# Mutating a nanobody against an XRE family regulator

The target is an XRE family transcriptional regulator from Ammonifex degensii, possibly a single domain of it.

Target sequence: MKLTRLKLLRLRRGLTCAEVARKLGYQRTYLSAIENGSVRAGEALRKTLAHFFACGEHELFDESGYARPE

Starting nanobody, numbered sequentially along the chain: QVQLVESGGGPVEAGGSLRLSCAASGRFFSNFYMAWFRQAPGKEREFLSVLVWSSGTTSIADSVKGRFTMSRDPAKITVYLQMNGLKPEDTAVYYCAAVQDDDSDDDSDEGDVRDWGQGTQVTVSS

Predicted starting complex, target first:
Amino acid sequence: MKLTRLKLLRLRRGLTCAEVARKLGYQRTYLSAIENGSVRAGEALRKTLAHFFACGEHELFDESGYARPE
Amino acid sequence: QVQLVESGGGPVEAGGSLRLSCAASGRFFSNFYMAWFRQAPGKEREFLSVLVWSSGTTSIADSVKGRFTMSRDPAKITVYLQMNGLKPEDTAVYYCAAVQDDDSDDDSDEGDVRDWGQGTQVTVSS
């Protein structure tokens, strides 16, 4: 199974999912589910993550709001 | 927890090659990834490559693409970093890392554990 683009960007920064969740004000388990593509990310979270990783939302999420595979 | 032991570092002349190894042991979850990073003195840790254990698929950082490759030996639960065309700029401590997705559930920080090896020094002389 391939990594999601979101997970890869987090790994590139050497950050745990817990660290990102804490910095952004989300629960770790919710962010983990988003990152693994199990749960749809809402518009606010998609924008927040795109800003945090300095990239476009479409690079991270598909049209339905699920994390894209790498 | 996964224990990681890197080896294969050392001094090497510019243009030379090294093969780093990282042997993993311990408890493994089904979603298992292994990665290589490096850190030069005074610099931030730099991502080099990641391998998806289930498929063997790799992703290599653009900065080392064409010179570094990552591979595995499933029987030994070991990953390798083959480094060719080494330059003085490649001098760093090289770290192996393991990432395992754990949906364990109770909002603890321990559910998304990332384990690091001790690191192995690579020194490239001109």
């Amino acid at each position: 199974m391939k990594l999601t683009r979101l997970k890869l960007l987090r790994l590139r920064r050497g950050l745990t999912c817990a660290e990102v969740a804490r910095k952004l004000g989300y629960q770790r388990t919710y962010l983990s589910a988003i990152e693994n593509g199990s749960v749809r990310a809402g518009e606010a979270l998609r924008k927040t993550l795109a800003h945090f990783f300095a990239c476009g939302e479409h690079e991270l999420f598909d049209e339905s709001g699920y994390a894209r595979p790498e | 927890q996964v224990q990681l032991v890197e080896s294969g570092g050392g001094p090497v002349e510019a243009g030379g090659s090294l093969r780093l190894s990282c042997a993993a042991s311990g408890r493994f979850f089904s979603n298992f990834y292994m990665a290589w990073f490096r850190q030069a003195p005074g610099k931030e840790r730099e991502f080099l490559s990641v391998l998806v254990w289930s498929s063997g698929t790799t992703s290599i950082a653009d900065s080392v693409k064409g010179r570094f490759t990552m591979s595995r030996d499933p029987a030994k639960i070991t990953v390798y970093l083959q480094m060719n065309g080494l330059k003085p700029e490649d001098t760093a401590v090289y770290y192996c890392a393991a990432v395992q997705d754990d949906d364990s559930d109770d909002d603890s920080d321990e559910g998304d554990v990332r384990d690091w090896g001790q690191g192995t020094q690579v020194t490239v002389s001109s």

Every complex described here is a computer model, and every binding outcome is predicted from those models rather than measured.

## Design 1: Y33W

The starting nanobody is the first baseline. Its Y33, in CDR1, rests against target L3 and K7. It seems from the model that Y33W is inconsequential for binding, so the baseline stays.

The tryptophan keeps only L3, and the pose shifts. Salt bridges from binder D101 and D112 to target K7 and R10 give way to bridges from binder D62 and D109 to target R12 and R28. These changes may roughly cancel.

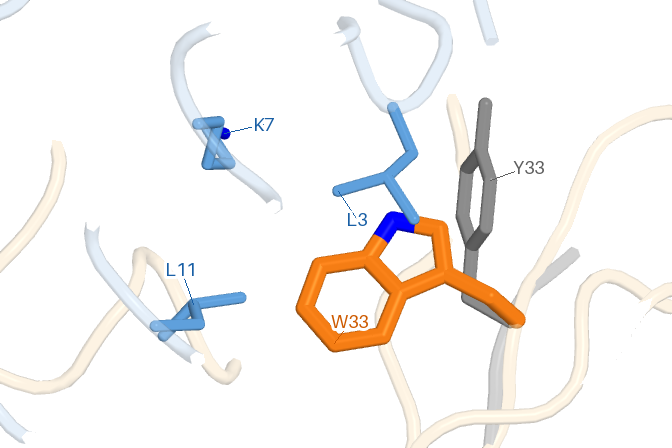
Y33W near target L3, K7 and L11, with the old binder laid onto the new pose (old side chain gray, new one orange, target residues blue). Dashes in these pictures mark polar contacts in a single prediction; the discussion ignores those that don't recur across predictions.

## Design 2: V52Y and D101H

Binder V52, in CDR2, grazes target M1 and L3, while D101, in CDR3, forms a salt bridge with target K7. Against the baseline, V52Y with D101H likely loses on binding.

The model cannot place this variant reliably. Histidine removes a negative charge and tyrosine adds bulk, and either could be responsible.

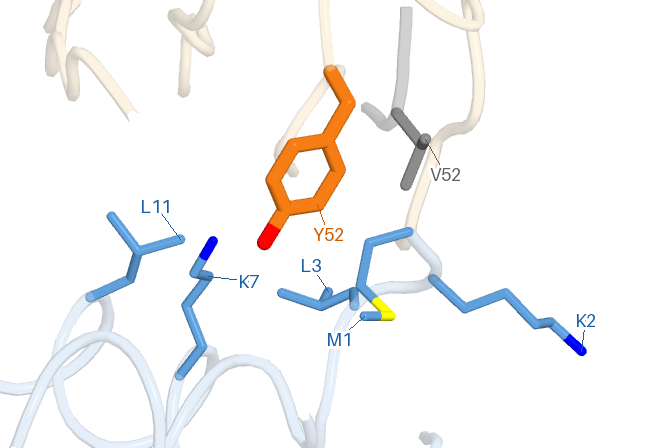
V52Y with target M1, K2, L3, K7 and L11.

## Design 3: V50F and R114L

Binder V50, in CDR2, lightly contacts target L3 and L8. R114, in CDR3, hydrogen-bonds to the backbone of target G14 and lies against T16. Grafting V50F and R114L onto the baseline is predicted to loosen its grip on the target.

No dependable pose emerges. Leucine cannot make arginine's side-chain hydrogen bond, and phenylalanine may crowd the interface, but the two effects cannot be separated.

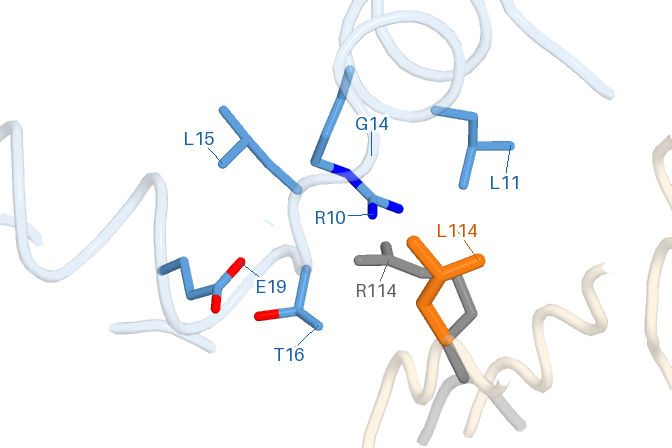
R114L with target R10, L11, G14, L15, T16 and E19.

## Design 4: D112S

Binder D112, in CDR3, forms a salt bridge with target R10 but also sits near the like-charged E35. Should D112S be made, recognition of the target is expected to improve. This design becomes the baseline.

The serine nestles against target A18 and hydrogen-bonds to its backbone. Binder Y33 trades target L3 for L11, V50 also reaches L11, and framework F37 meets R12. Binder D101 leaves target K7 and pairs with R10 instead. A small neutral side chain probably relieves repulsion and lets the interface resettle.

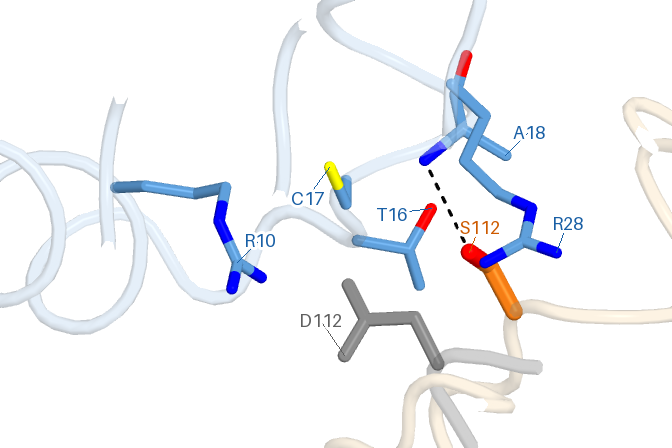
D112S with target R10, T16, C17, A18 and R28.

## Design 5: V99T and D102S

In CDR3, V99 leans on target L11, and D102 has a backbone hydrogen bond with target R28. Versus the baseline, the variant with V99T and D102S is probably the weaker binder.

Threonine still meets L11, but S102 has no lasting contact. Binder F37 loses target R12 and D107 loses its bond to T29, although R114 gains packing against G14. The cost could come from putting a hydroxyl beside a leucine, from removing an acid near an arginine, or both.

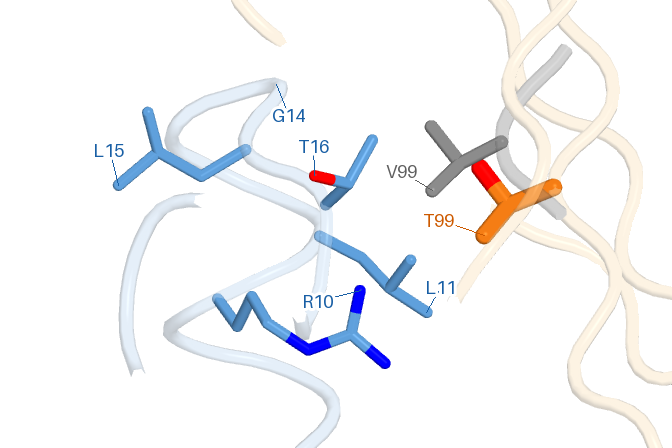
V99T with target R10, L11, G14, L15 and T16.

## Design 6: S104G

Binder S104, in CDR3, only brushes target R28 and T29. If S104G is tested, it should come out level with the baseline, which is retained.

Glycine keeps a faint contact with T29. The serine side chain apparently contributes little.

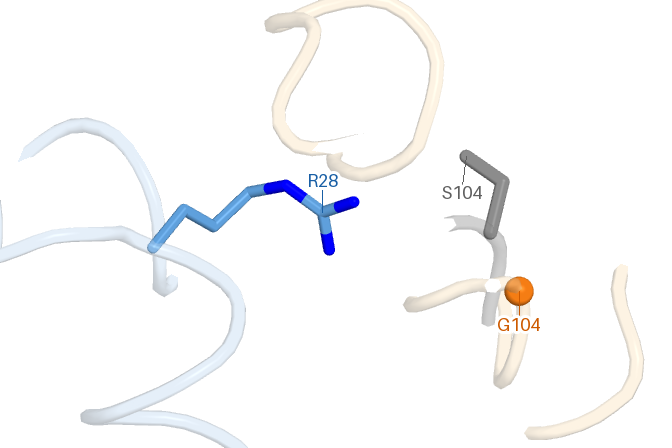
S104G with target R28.

## Design 7: S104D and D109E

This design changes the same lightly engaged S104 along with CDR3 neighbor D109, which forms a salt bridge with target R22. It seems that S104D with D109E makes no difference to predicted binding, and neither is kept.

D104 finds no regular partner, while E109 preserves the bridge. The flexible arginine can presumably accommodate either length of acid.

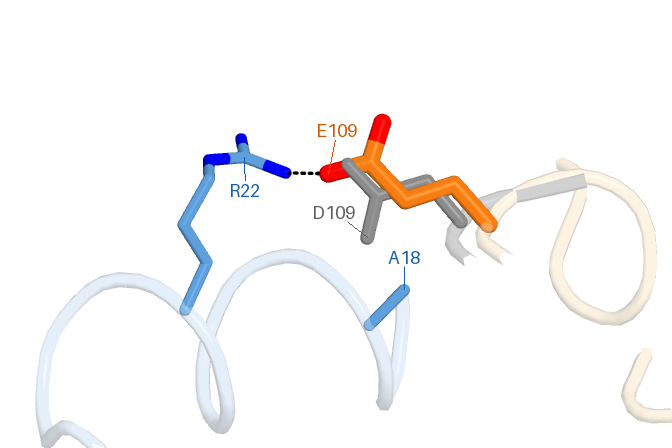
D109E with target A18 and R22.

## Design 8: D101K

Binder D101 now pairs with target R10, with the acidic E35 nearby. Against the baseline, D101K likely loses on binding by a wide margin.

The model finds no convincing arrangement for the complex. Although lysine might look suited to E35, it replaces an attraction to R10 with a repulsion. This single mutation suggests that R10 is the partner that matters more.

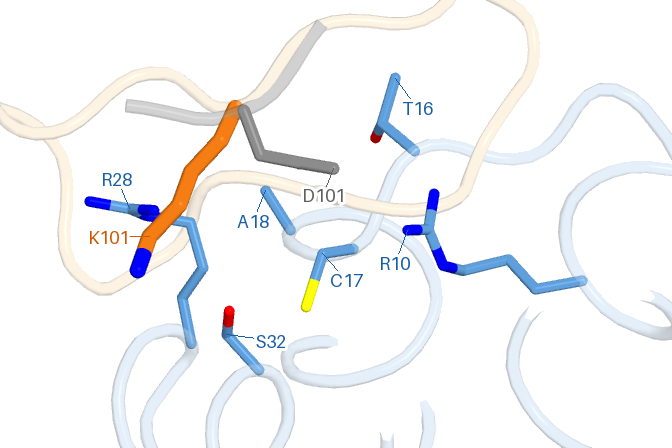
D101K laid onto the earlier design's pose, with target R10, T16, C17, A18, R28 and S32.

## Design 9: S54I and D107N

Binder S54, in CDR2, skims target M1. D107, in CDR3, lies against target Q27 and hydrogen-bonds to the backbone of R28 and T29. Grafting S54I and D107N onto the baseline leaves its modeled grip unchanged, so the baseline stands.

Isoleucine remains marginal at M1. Asparagine keeps the aspartate's contacts and adds a hydrogen bond to Q27, suggesting that hydrogen bonding at 107 does not require a charge.

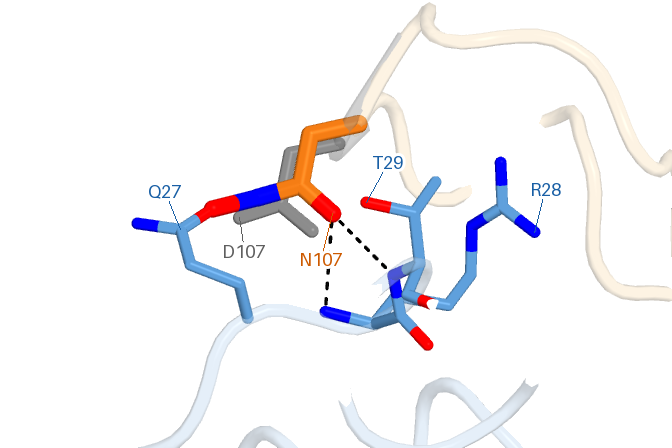
D107N with target Q27, R28 and T29.

## Design 10: S55G and D109G

Binder S55, in CDR2, is just within reach of target M1, and D109 bridges to target R22. Should S55G and D109G be made, recognition is predicted to deteriorate.

Neither glycine holds a contact, and binder S112 lets go of target A18. New contacts from binder F47, S104 and R114 to target L8, R28 and G14, respectively, do not compensate. The missing salt bridge is a plausible cause, as is added flexibility in either loop.

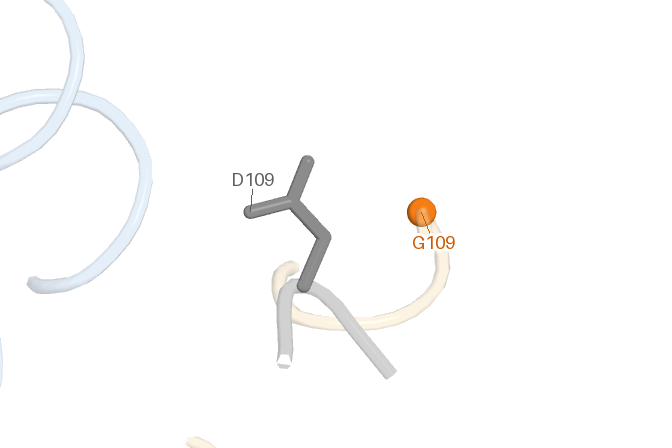
D109G, with the old binder laid onto the new pose and no target residue close enough to draw.

## Design 11: S55Q and D101S

Here the binder changes at S55, on the fringe of target M1, and at D101, the partner of target R10. Versus the baseline, the variant with S55Q and D101S is probably a much weaker binder.

Its placement on the target is uncertain. Serine cannot form the R10 salt bridge, so merely removing the charge may be costly, though the glutamine could share the blame.

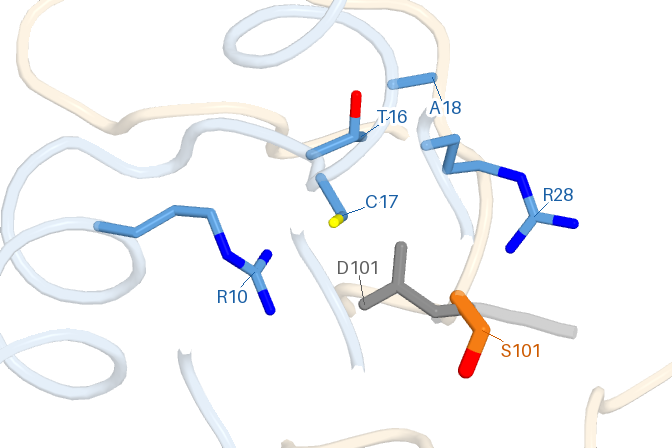
D101S laid onto the earlier design's pose, with target R10, T16, C17, A18 and R28.

## Design 12: V99F and S108D

Binder V99 contacts target L11, and S108, also in CDR3, has a backbone hydrogen bond with target R28. If V99F with S108D is tested, it should come out ahead of the baseline. Both mutations are carried forward.

The phenylalanine spans target L11, G14 and L15, and D108 retains the backbone bond. Binder R114 gains packing against target T16, while V50 loses L11. Broader nonpolar coverage is an attractive explanation, but an acid near R28 may also help, and this design cannot divide the credit.

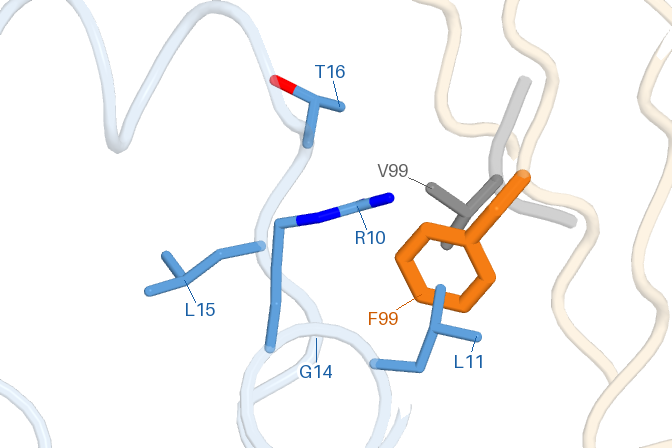
V99F with target R10, L11, G14, L15 and T16.

## Design 13: F99M

In the new baseline, binder F99 covers target L11, G14 and L15. It seems that F99M is unfavorable to predicted binding.

Methionine keeps L11 and G14 but misses L15. With nothing else mutated, the comparison supports a role for the phenylalanine itself: a broad, rigid ring probably fits this patch better than a flexible chain.

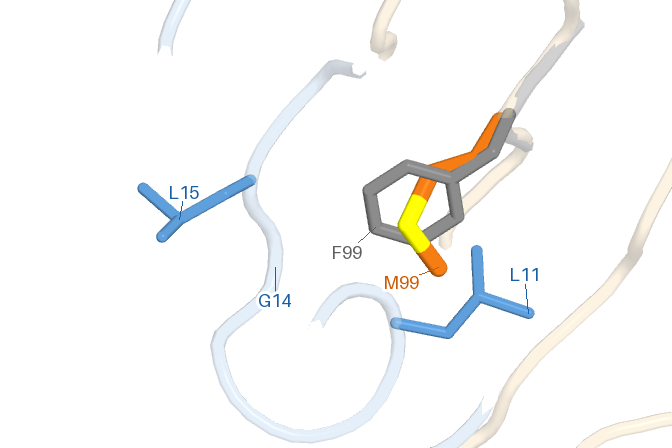
F99M with target L11, G14 and L15.

## Design 14: R114Y

Binder R114 hydrogen-bonds to the backbone of target G14, rests on T16 and forms a salt bridge with E19. Against the baseline, R114Y likely loses heavily on binding.

Tyrosine lies against G14 and T16 but makes neither polar interaction. Binder F99 also loses target G14 and L15, and F37 loses R12. Arginine appears to supply charge and hydrogen bonding that packing cannot replace, and the new ring may disturb its neighbors.

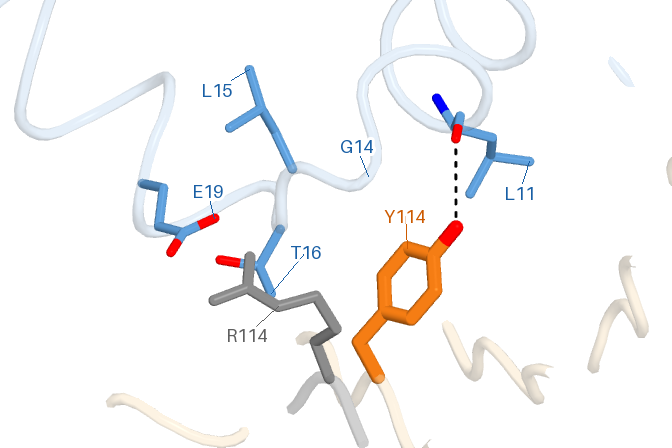
R114Y with target L11, G14, L15, T16 and E19.

## Design 15: V50W and S54L

Binder V50 has glancing contacts with target L3, L8 and L11, as S54 does with M1. Grafting V50W and S54L onto the baseline is expected to loosen its grip greatly.

The model settles on no trustworthy pose. Isoleucine at 54 was tolerated in design 9, so suspicion falls on the bulky tryptophan, although it is not tested alone. A light contact need not mean there is room to grow.

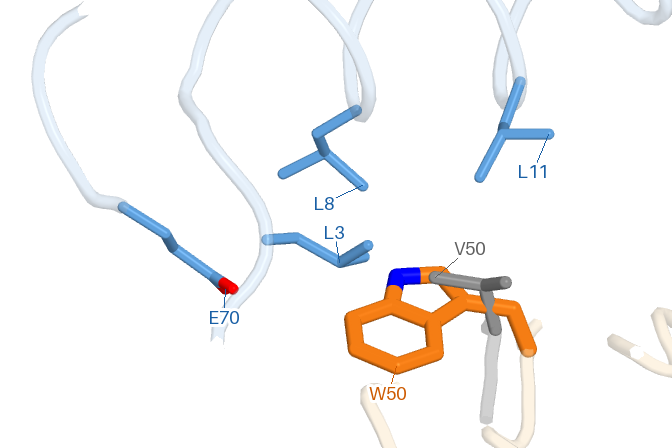
V50W with target L3, L8, L11 and E70.

## Design 16: S30R and F99L

Binder S30, in CDR1, has no consistent target contact, whereas F99 spans target L11, G14 and L15. Should S30R and F99L be made, predicted recognition will deteriorate.

The arginine just reaches target M1, and binder S112 picks up T16. Leucine, like methionine, keeps L11 and G14 but misses L15. This fits a preference for the ring at 99, though S30R may contribute.

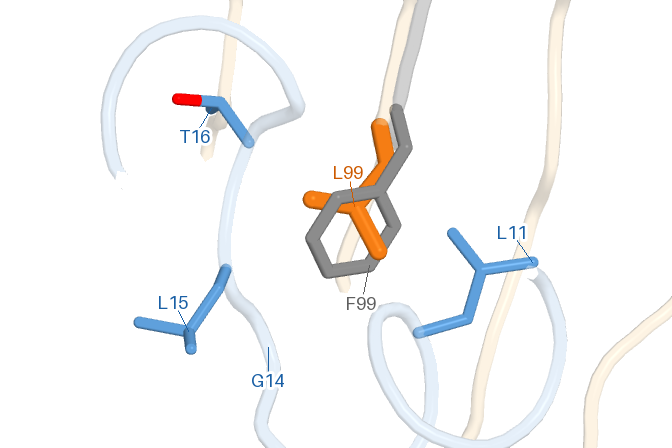
F99L with target L11, G14, L15 and T16.

## Design 17: V52L and D101A

Binder V52 sits against target L3, and D101 bridges to target R10. Versus the baseline, the variant with V52L and D101A is probably far weaker at binding.

Leucine contacts target M1 instead, and binder Y33 takes up L3. Alanine has no salt bridge and only grazes M1. Binder S112 loses target A18 and R114 loses T16. The pattern suggests that D101 helps anchor CDR3, although V52L could also be displacing the binder.

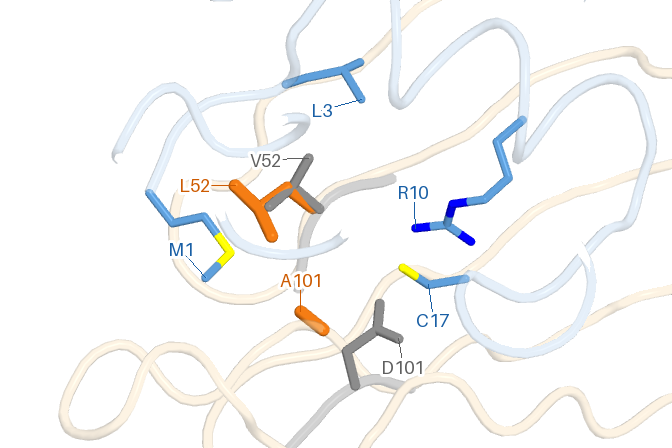
D101A and V52L with target M1, L3, R10 and C17.

## Design 18: S55E

Binder S55 makes no persistent target contact in this baseline. If S55E is tested, it should come out about even with the baseline, and it is not adopted.

Glutamate brushes target M1 and K2 without forming a salt bridge, so it probably remains peripheral. Binder F99 loses target L15 at no evident cost, a warning that this contact alone may not explain the preference for phenylalanine.

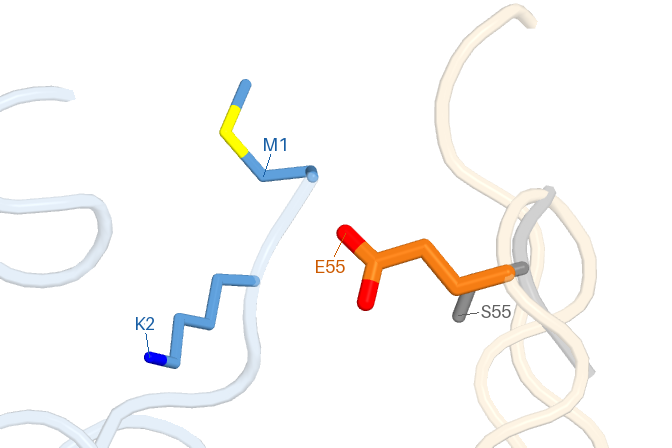
S55E with target M1 and K2.

## The best design and what the target wants

The best design is design 12, which carries V99F, S108D and D112S. It is predicted to bind far better than the starting nanobody, and its modeled interface is moderately confident.

Final sequence: QVQLVESGGGPVEAGGSLRLSCAASGRFFSNFYMAWFRQAPGKEREFLSVLVWSSGTTSIADSVKGRFTMSRDPAKITVYLQMNGLKPEDTAVYYCAAFQDDDSDDDDDEGSVRDWGQGTQVTVSS

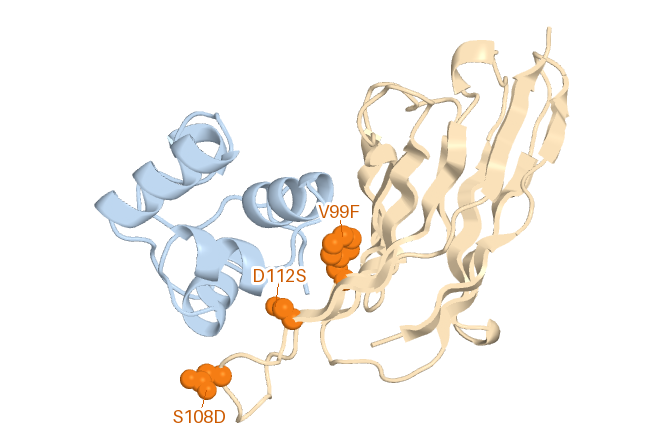
The final complex, with the target pale blue, the binder pale orange and side chains that differ from the start as orange spheres.

The predictions favor a CDR3 that combines matched charges with nonpolar coverage. They call for aspartate at binder 101, facing target R10, and arginine at 114, engaging target E19 and the G14 backbone. Every design that replaces either fares worse. At 99 they prefer phenylalanine, lying across target L11, G14 and L15, and at 112 a small, neutral serine that bonds to the backbone of target A18. Binder D108 holds a backbone bond to target R28, but the value of its charge is unresolved.

Around this core, binder Y33 meets target K7 and L11, V52 meets L3, and S59 meets L8. The framework contributes too, with F37 and F47 against target R12 and R45 bonded to the R13 backbone. Binder positions 54, 55 and 104 tolerate some substitutions without predicted gain, as do 107 and 109 when the chemistry stays similar.

The predictions argue most directly against a positive charge at binder 101, tyrosine at 114, methionine at 99 and a return to aspartate at 112. More tentatively, since the evidence comes from paired mutations, they discourage larger side chains at 50 and 52 and removing the acid at 102 or 109.